The target is a ferric uptake regulator family protein from Priestia.

Target sequence: MTQEDYLFYLRKKNYTITSQRKILINYFYNNREKAVSAKKIISNLKKTNKKISFDTIYKNLNLFVNIQILECEKIDGEKHFNLGNPIFKG

Starting nanobody, numbered sequentially along the chain: EVQLVESGGGLVQPGGSLRLSCVGSGRDFNSFSPGWYRQAPGQEPEFLARIFFGGGTLYADSVKGRFTISRDLAKSTVYLQMDYLKPEDTAVYYCNAKNFRSGESAWGQGTQVTVSS

Predicted structure:
Amino acid sequence: MTQEDYLFYLRKKNYTITSQRKILINYFYNNREKAVSAKKIISNLKKTNKKISFDTIYKNLNLFVNIQILECEKIDGEKHFNLGNPIFKG
Amino acid sequence: EVQLVESGGGLVQPGGSLRLSCVGSGRDFNSFSPGWYRQAPGQEPEFLARIFFGGGTLYADSVKGRFTISRDLAKSTVYLQMDYLKPEDTAVYYCNAKNFRSGESAWGQGTQVTVSS
Repeated sequence: MTQEDYLFYLRKKNYTITSQRKILINYFYNNREKAVSAKKIISNLKKTNKKISFDTIYKNLNLFVNIQILECEKIDGEKHFNLGNPIFKG
Repeated sequence: EVQLVESGGGLVQPGGSLRLSCVGSGRDFNSFSPGWYRQAPGQEPEFLARIFFGGGTLYADSVKGRFTISRDLAKSTVYLQMDYLKPEDTAVYYCNAKNFRSGESAWGQGTQVTVSS
């Protein structure tokens, strides 16, 4: 799947493509090689996007897991995220 | 359902290497996110590594830098390369596959790894 495929899926699920949602999808698309924690995502994104709030990032991560844009595994009390498979065929 | 078969376990000296294999079969196995766990006698299972659908990896701190998870989608096979093995790595190693959409999880029967001089 391409970055545009994930954005298309977000629209297909009737969600607005906000700038923060684009930034998150772009982040995961360009950082596919390792699952990352919410804390690391926030730290990395604030280096380039200083106005992104922690609450907004956390809400969008949960949304993306709920609609399968992301997958999430919890180890040692900390959730780690990576791109998921939003195409469900049956 | 998904079925998993581990292989490649055995006896190895401290400092040695071993590569485990897990062959998956069944409907839609490549949509599952595979991983590895281990269990030593009298202990709870320990998470080791996972490959997510997007290709990203996750490792437990205890094995990061020594173990490498990989997969070959064409062969429906997942690997765990284990380097610089220590006696405390002695355990039964289990392949796991998780469907994060359904919550379905499948487990292999395990393969014994023993690290001893």

All structures and binding effects described here came from computation, not from experiment.

## Candidate 1: Phe52→Gly

The starting nanobody was the first template, the design to beat. In its CDR2, Phe52→Gly removed a ring that lay against the target's Ala35, Glu71, Cys72, Glu73 and Asn82. The result was a predicted gain, and this candidate became the template.

Gly52 only grazed target Glu71 and Asn82, and backbone hydrogen bonds from binder Phe53 and Gly54 disappeared. The contacts did not explain the gain, though the ring may have been too bulky for this spot.

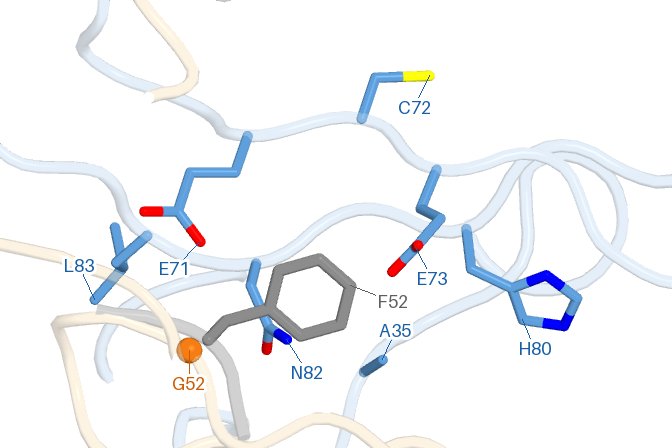
Phe52→Gly near target Ala35, Glu71, Glu73 and Asn82, with the old side chain gray, the new one orange and target residues blue. In every panel, a dashed line is a polar contact in that particular model; some don't hold up in repeat predictions, and the text doesn't count them.

## Candidate 2: Arg50→Phe

Binder Arg50, in CDR2, rested against target Glu73 and formed a salt bridge with it. Replacing it with phenylalanine was predicted to make binding far worse.

No reliable pose emerged. An aromatic ring cannot balance a carboxylate's charge, so the salt bridge was probably an important anchor. Arg50 stayed.

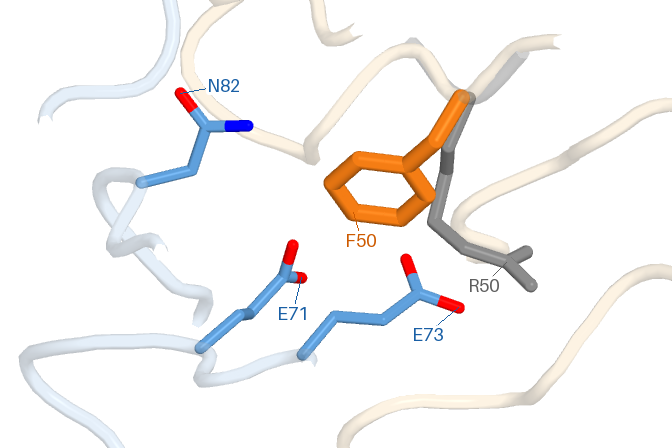
Arg50→Phe overlaid on the template's pose, beside target Glu71, Glu73 and Asn82.

## Candidate 3: Gly54→Tyr

Gly54→Tyr added a large side chain to CDR2 where the glycine had only brushed target Arg32 and Leu83. A large predicted loss followed, and the template stood.

The tyrosine did hydrogen-bond to target Tyr6 and lean on Arg32 and Leu83, but contacts shifted elsewhere, with binder Phe53 leaving target Gly84 and meeting Phe88. The loop may have needed glycine's backbone freedom more than the added contacts.

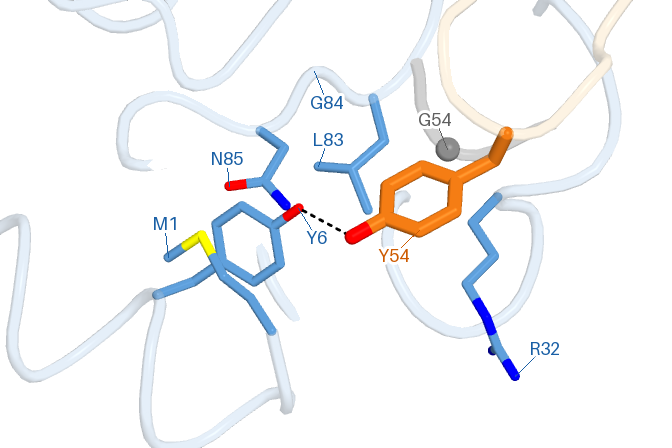
Gly54→Tyr with target Tyr6, Arg32 and Leu83.

## Candidate 4: Ser31→His and Phe53→Asp

Two binder residues changed together: Ser31 in CDR1, which touched target Phe88, and Phe53 in CDR2, which covered target Gly84 and Asn85. The pair was expected to hurt badly and was not kept.

The complex could not be modelled with confidence. Trading a ring for a carboxylate near target Glu71 was a plausible cause, but the histidine's share could not be separated out.

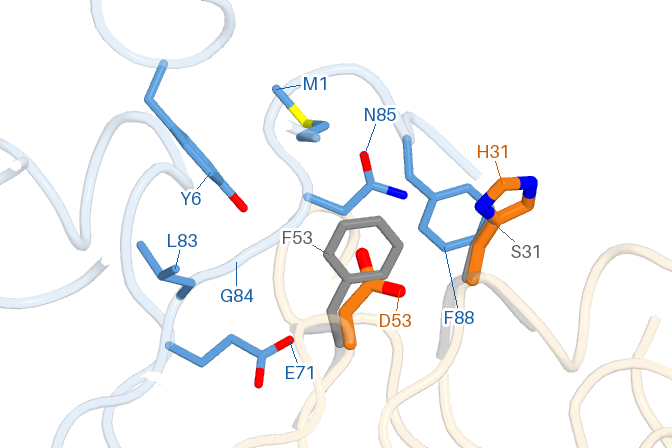
Ser31→His and Phe53→Asp overlaid on the template's pose, near target Glu71, Gly84, Asn85 and Phe88.

## Candidate 5: Phe53→Leu

Phe53→Leu kept the binder hydrophobic where the ring had met target Gly84 and Asn85. This candidate was predicted to bind worse, so the phenylalanine remained.

Leu53 contacted target Glu71 and Asn85 and made a backbone hydrogen bond to Glu71, while binder Lys98 gained a salt bridge to target Glu73. The Gly84 contact was gone, however. A branched side chain probably covered this stretch less well than a flat ring.

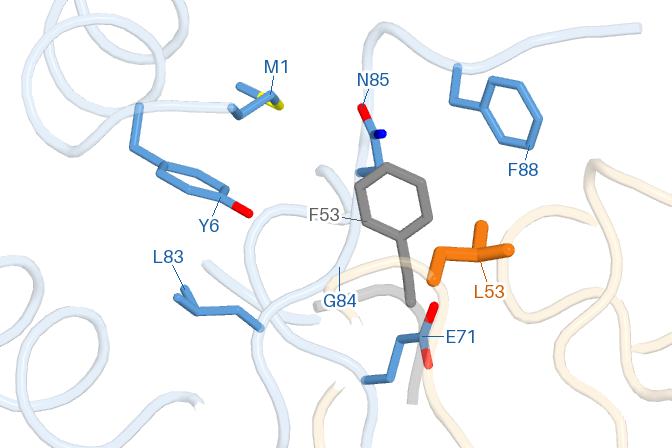
Phe53→Leu beside target Glu71, Gly84 and Asn85.

## Candidate 6: Asn99→Asp

In CDR3, Asn99 hydrogen-bonded to the backbone of target Gly90. With aspartate there, predicted binding was essentially unchanged, and the template was retained.

Asp99 had no lasting contact with the target, and binder Asp28, Ser31 and Arg101 lost interactions with target Phe88. That so much could go with little effect suggested that the target's C-terminal tail contributed little.

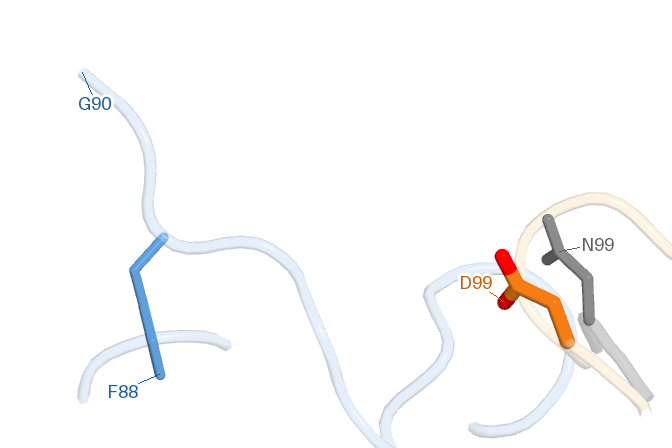
Asn99→Asp near target Phe88 and Gly90.

## Candidate 7: Gly52→Arg

Gly52→Arg placed a long, positive side chain where the binder made only glancing contact with target Glu71 and Asn82. The predicted loss was large, and glycine was kept.

The model found no dependable binding arrangement. Despite the nearby acid, there was probably too little room for arginine, in keeping with the predicted gain on removing phenylalanine here.

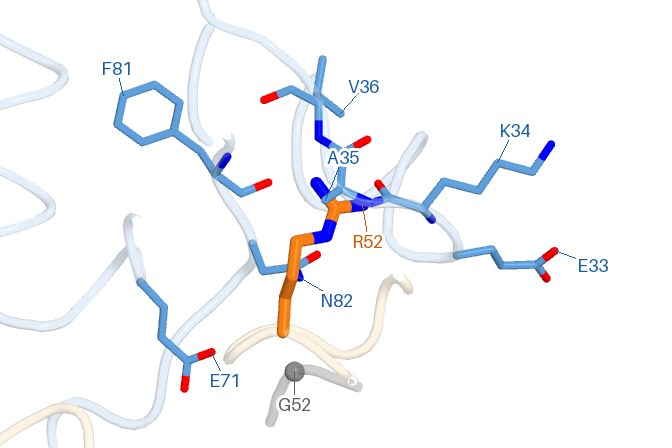
Gly52→Arg overlaid on the template's pose, among target Ala35, Glu71 and Asn82.

## Candidate 8: Ser31→Gln

Binder Ser31, touching target Phe88, was lengthened to glutamine. The replacement was expected neither to help nor to hurt, and it was not carried forward.

Gln31 held the Phe88 contact and added a hydrogen bond to target Asn85, while binder Arg101 lost touch with target Lys89. A hydrogen bond at the rim competes with water, which may be why it brought so little.

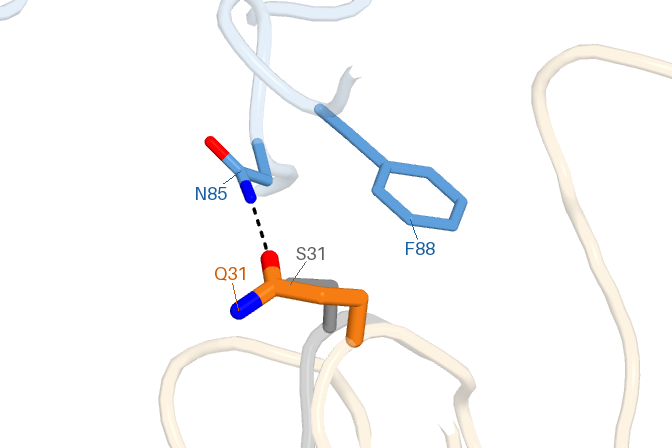
Ser31→Gln with target Asn85 and Phe88.

## Candidate 9: Gly56→Tyr and Leu58→Asn

Both replacements fell in CDR2. The backbone of Gly56 hydrogen-bonded to target Arg32 and Asn82, and Leu58 nestled among target Ala35, Glu73, Ile75 and His80. The candidate was predicted to bind much worse than the template and was dropped.

Its placement on the target was uncertain. Tyrosine might have crowded a close backbone approach, and asparagine might have weakened a hydrophobic contact. Either could have been responsible.

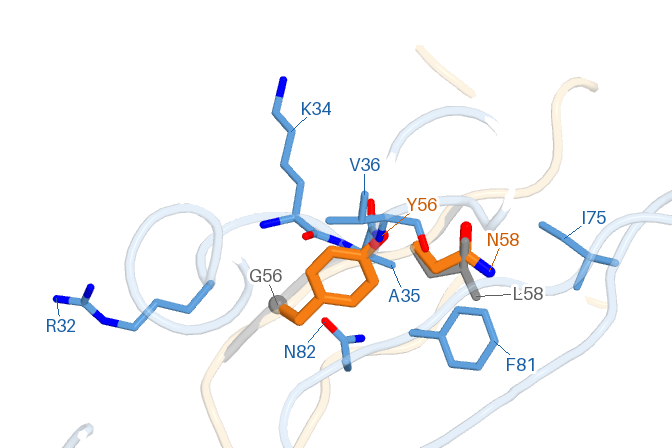
Gly56→Tyr and Leu58→Asn overlaid on the template's pose, near target Arg32, Ala35, Ile75 and Asn82.

## Candidate 10: Ser31→Ile and Phe100→Asn

This candidate altered binder Ser31, next to target Phe88, and Phe100 in CDR3, whose ring lay against target Glu71. Together the replacements gave a large predicted loss, leaving the template in place.

Ile31 still met Phe88, and Asn100 both touched and hydrogen-bonded to Glu71, while binder Asp28 came away from Phe88. Losing the ring's broad surface may have been costly, but neither replacement was tested alone.

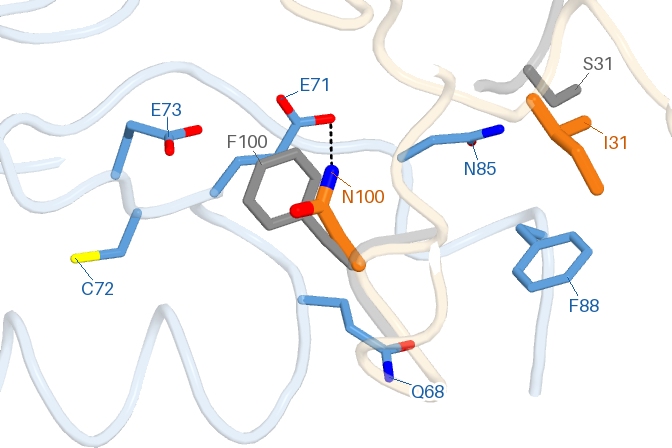
Ser31→Ile and Phe100→Asn with target Glu71, Asn85 and Phe88.

## Candidate 11: Phe53→Lys

Lysine took the place of binder Phe53 over target Gly84 and Asn85. This was expected to hurt severely, and it was not adopted.

No convincing pose was obtained. The penalty exceeded leucine's, suggesting that a charge, which is costly to strip of water, added to the harm of losing the ring.

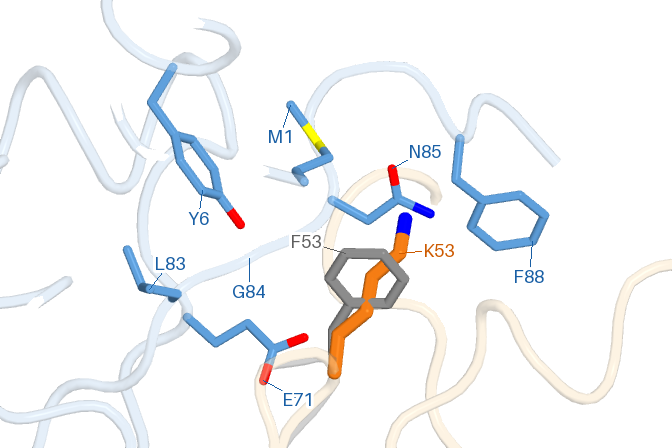
Phe53→Lys overlaid on the template's pose, beside target Glu71, Gly84 and Asn85.

## Candidate 12: Leu58→Asp

Leu58→Asp changed only the binder residue that sat among target Ala35, Glu73, Ile75 and His80. Predicted binding fell sharply, so leucine stayed.

The candidate lacked a trustworthy pose. Aspartate would have removed the hydrophobic contact with Ala35 and Ile75 and brought a negative charge close to Glu73, and both effects probably mattered.

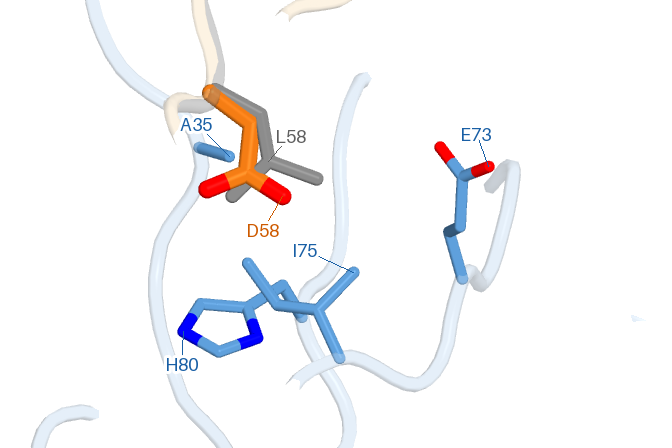
Leu58→Asp overlaid on the template's pose, among target Ala35, Glu73, Ile75 and His80.

## Candidate 13: Leu58→Gly and Lys98→Arg

Here binder Leu58 was cut back from the same patch, and Lys98 in CDR3, which only skimmed target Glu73, became arginine. The combination was predicted to bind far worse and was set aside.

Arg98 formed a salt bridge with Glu73, and binder Asp61 gained contact with target Asp76, but Gly58 scarcely reached target Ala35 and Ile75. The emptied patch was the likelier cause, given the aspartate result, although the two replacements were not separated.

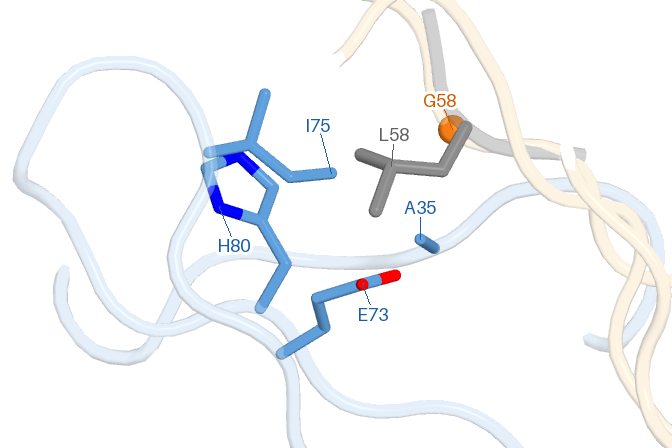
Leu58→Gly with target Ala35, Glu73, Ile75 and His80.

## Candidate 14: Phe53→Ala

Phe53→Ala trimmed the binder's ring over target Gly84 and Asn85 to a methyl group. The outcome was a predicted loss, and the template did not change.

Ala53 made a backbone hydrogen bond to target Glu71, and binder Tyr37 and Gly54 gained hydrogen bonds to target Glu73 and Leu83, respectively. These apparently could not make up for the lost cover on Gly84 and Asn85.

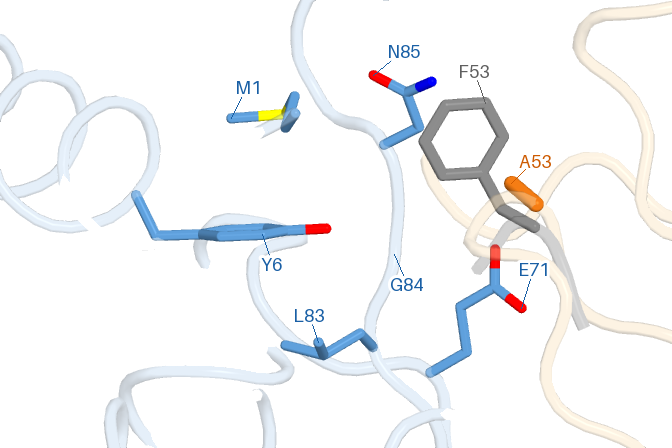
Phe53→Ala near target Glu71, Gly84 and Asn85.

## Candidate 15: Gly52→Leu and Phe53→Leu

Leucine replaced two neighbors in the binder: Gly52, lightly touching target Glu71 and Asn82, and Phe53, on target Gly84 and Asn85. The pair was expected to hurt greatly and was discarded.

The modelled pose was too uncertain to interpret. Phe53→Leu alone had been less damaging, so the added penalty pointed to Leu52, presumably through crowding.

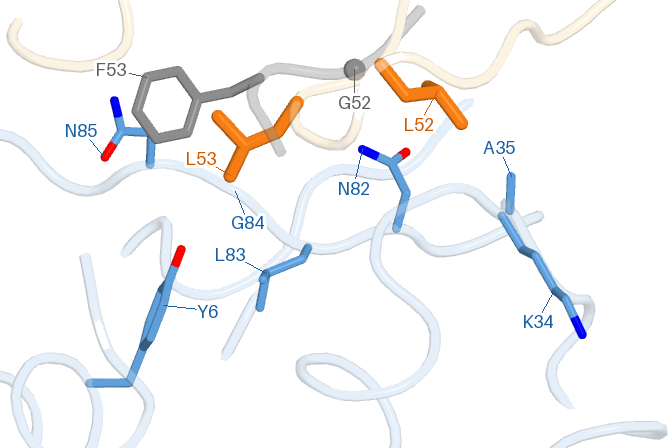
Gly52→Leu and Phe53→Leu with target Ala35, Asn82, Gly84 and Asn85.

## Candidate 16: Ser33→Arg and Gly56→Ala

Binder Ser33, in CDR1, hydrogen-bonded to target Glu71, while the backbone of Gly56 bonded to target Arg32 and Asn82. With both replaced, the candidate was predicted to bind better, and it became the template.

Arg33 lay along Glu71 and formed a salt bridge with it. Ala56 gave up the glycine's hydrogen bonds but fitted against target Lys34 and Asn82. Binder Phe53 also regained its backbone bond to Glu71 and reached target Leu83. Charge pairing and a snugger fit could both have helped, and neither replacement could be credited alone.

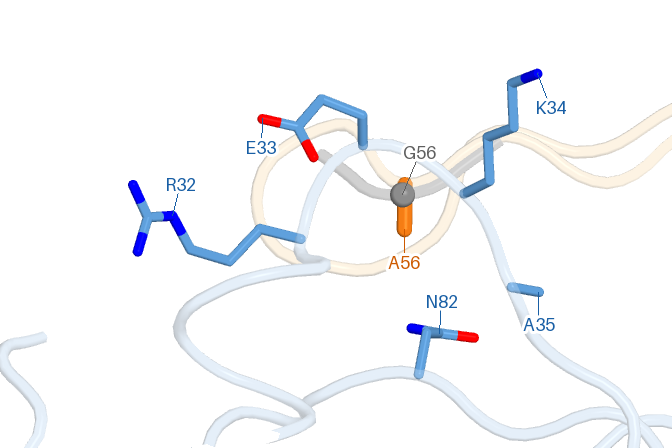
Gly56→Ala beside target Arg32, Lys34 and Asn82.

## Candidate 17: Gly52→Leu and Ala56→Leu

Two small binder residues were enlarged: Gly52, at the edge of target Glu71 and Asn82, and Ala56, against target Lys34 and Asn82. A large predicted loss resulted, and neither replacement was kept.

Leu52 contacted Asn82, and Leu56 met target Glu33 and Lys34. Binder Tyr37 and Lys98 gained bonds to target Glu73, but binder Phe53 and Thr57 lost backbone hydrogen bonds to target Glu71 and Glu33, respectively. The combined bulk probably pushed CDR2 out of its close fit.

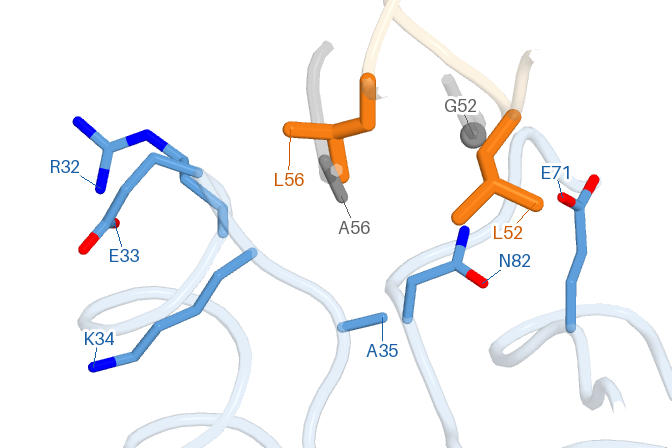
Gly52→Leu and Ala56→Leu among target Glu33, Lys34, Glu71 and Asn82.

## Candidate 18: Phe53→Ser

In this template, binder Phe53 spanned target Leu83, Gly84 and Asn85, and its backbone hydrogen-bonded to Glu71. With serine there, the candidate was predicted to bind worse, so the ring stayed.

Ser53 preserved the backbone bond and the Gly84 contact but no longer reached Leu83 or Asn85. As with alanine, a small side chain seemed to leave too much surface uncovered.

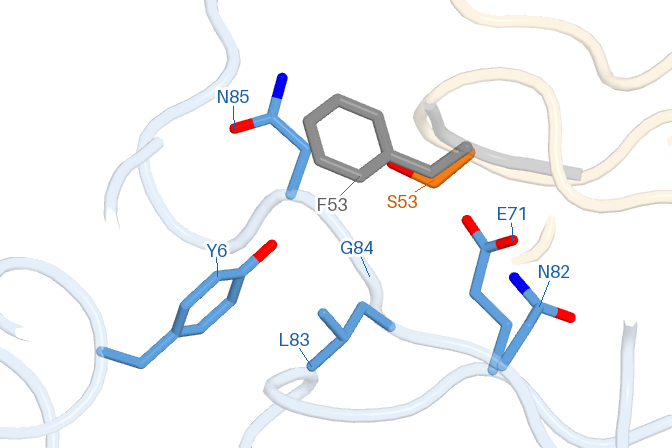
Phe53→Ser with target Glu71, Leu83, Gly84 and Asn85.

## The design and its target

The best design overall was candidate 16, carrying Ser33→Arg, Phe52→Gly and Gly56→Ala. It was predicted to bind far better than the starting nanobody, with a confidently modelled interface.

Final sequence: EVQLVESGGGLVQPGGSLRLSCVGSGRDFNSFRPGWYRQAPGQEPEFLARIGFGGATLYADSVKGRFTISRDLAKSTVYLQMDYLKPEDTAVYYCNAKNFRSGESAWGQGTQVTVSS

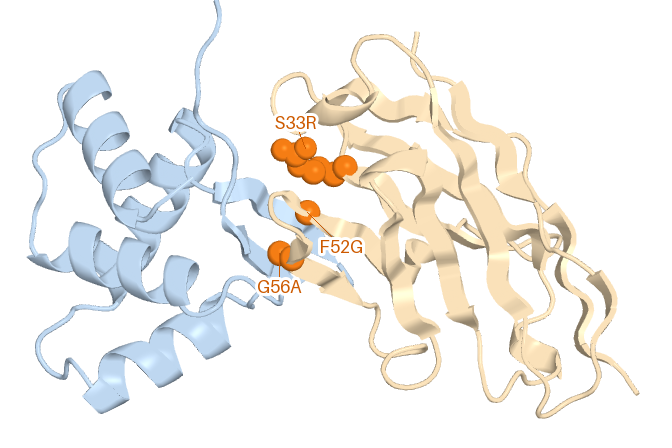
The whole final complex, with the target pale blue, the binder pale orange and side chains that differ from the start shown as orange spheres.

The predictions favored positive side chains facing the target's two strand glutamates: binder Arg50 on Glu73 and, on the evidence of a paired replacement, Arg33 on Glu71. They also favored binder Phe53 across target Leu83 to Asn85, and hydrophobic Leu58 against target Ala35, Ile75 and His80. Binder Phe100, lying over both glutamates, looked worth keeping, though it was never changed alone. Binder Phe47, Thr57 and Arg101 completed the interface but went untested.

Between these anchors, the predictions favored a compact CDR2, with glycine at binder positions 52 and 54 and, less certainly, alanine at 56. They argued against bulk at those positions, against charged or smaller side chains at 53 and 58, and against giving up the positive charge at 50. Single polar replacements at binder positions 31 and 99, facing the target's tail, made little predicted difference.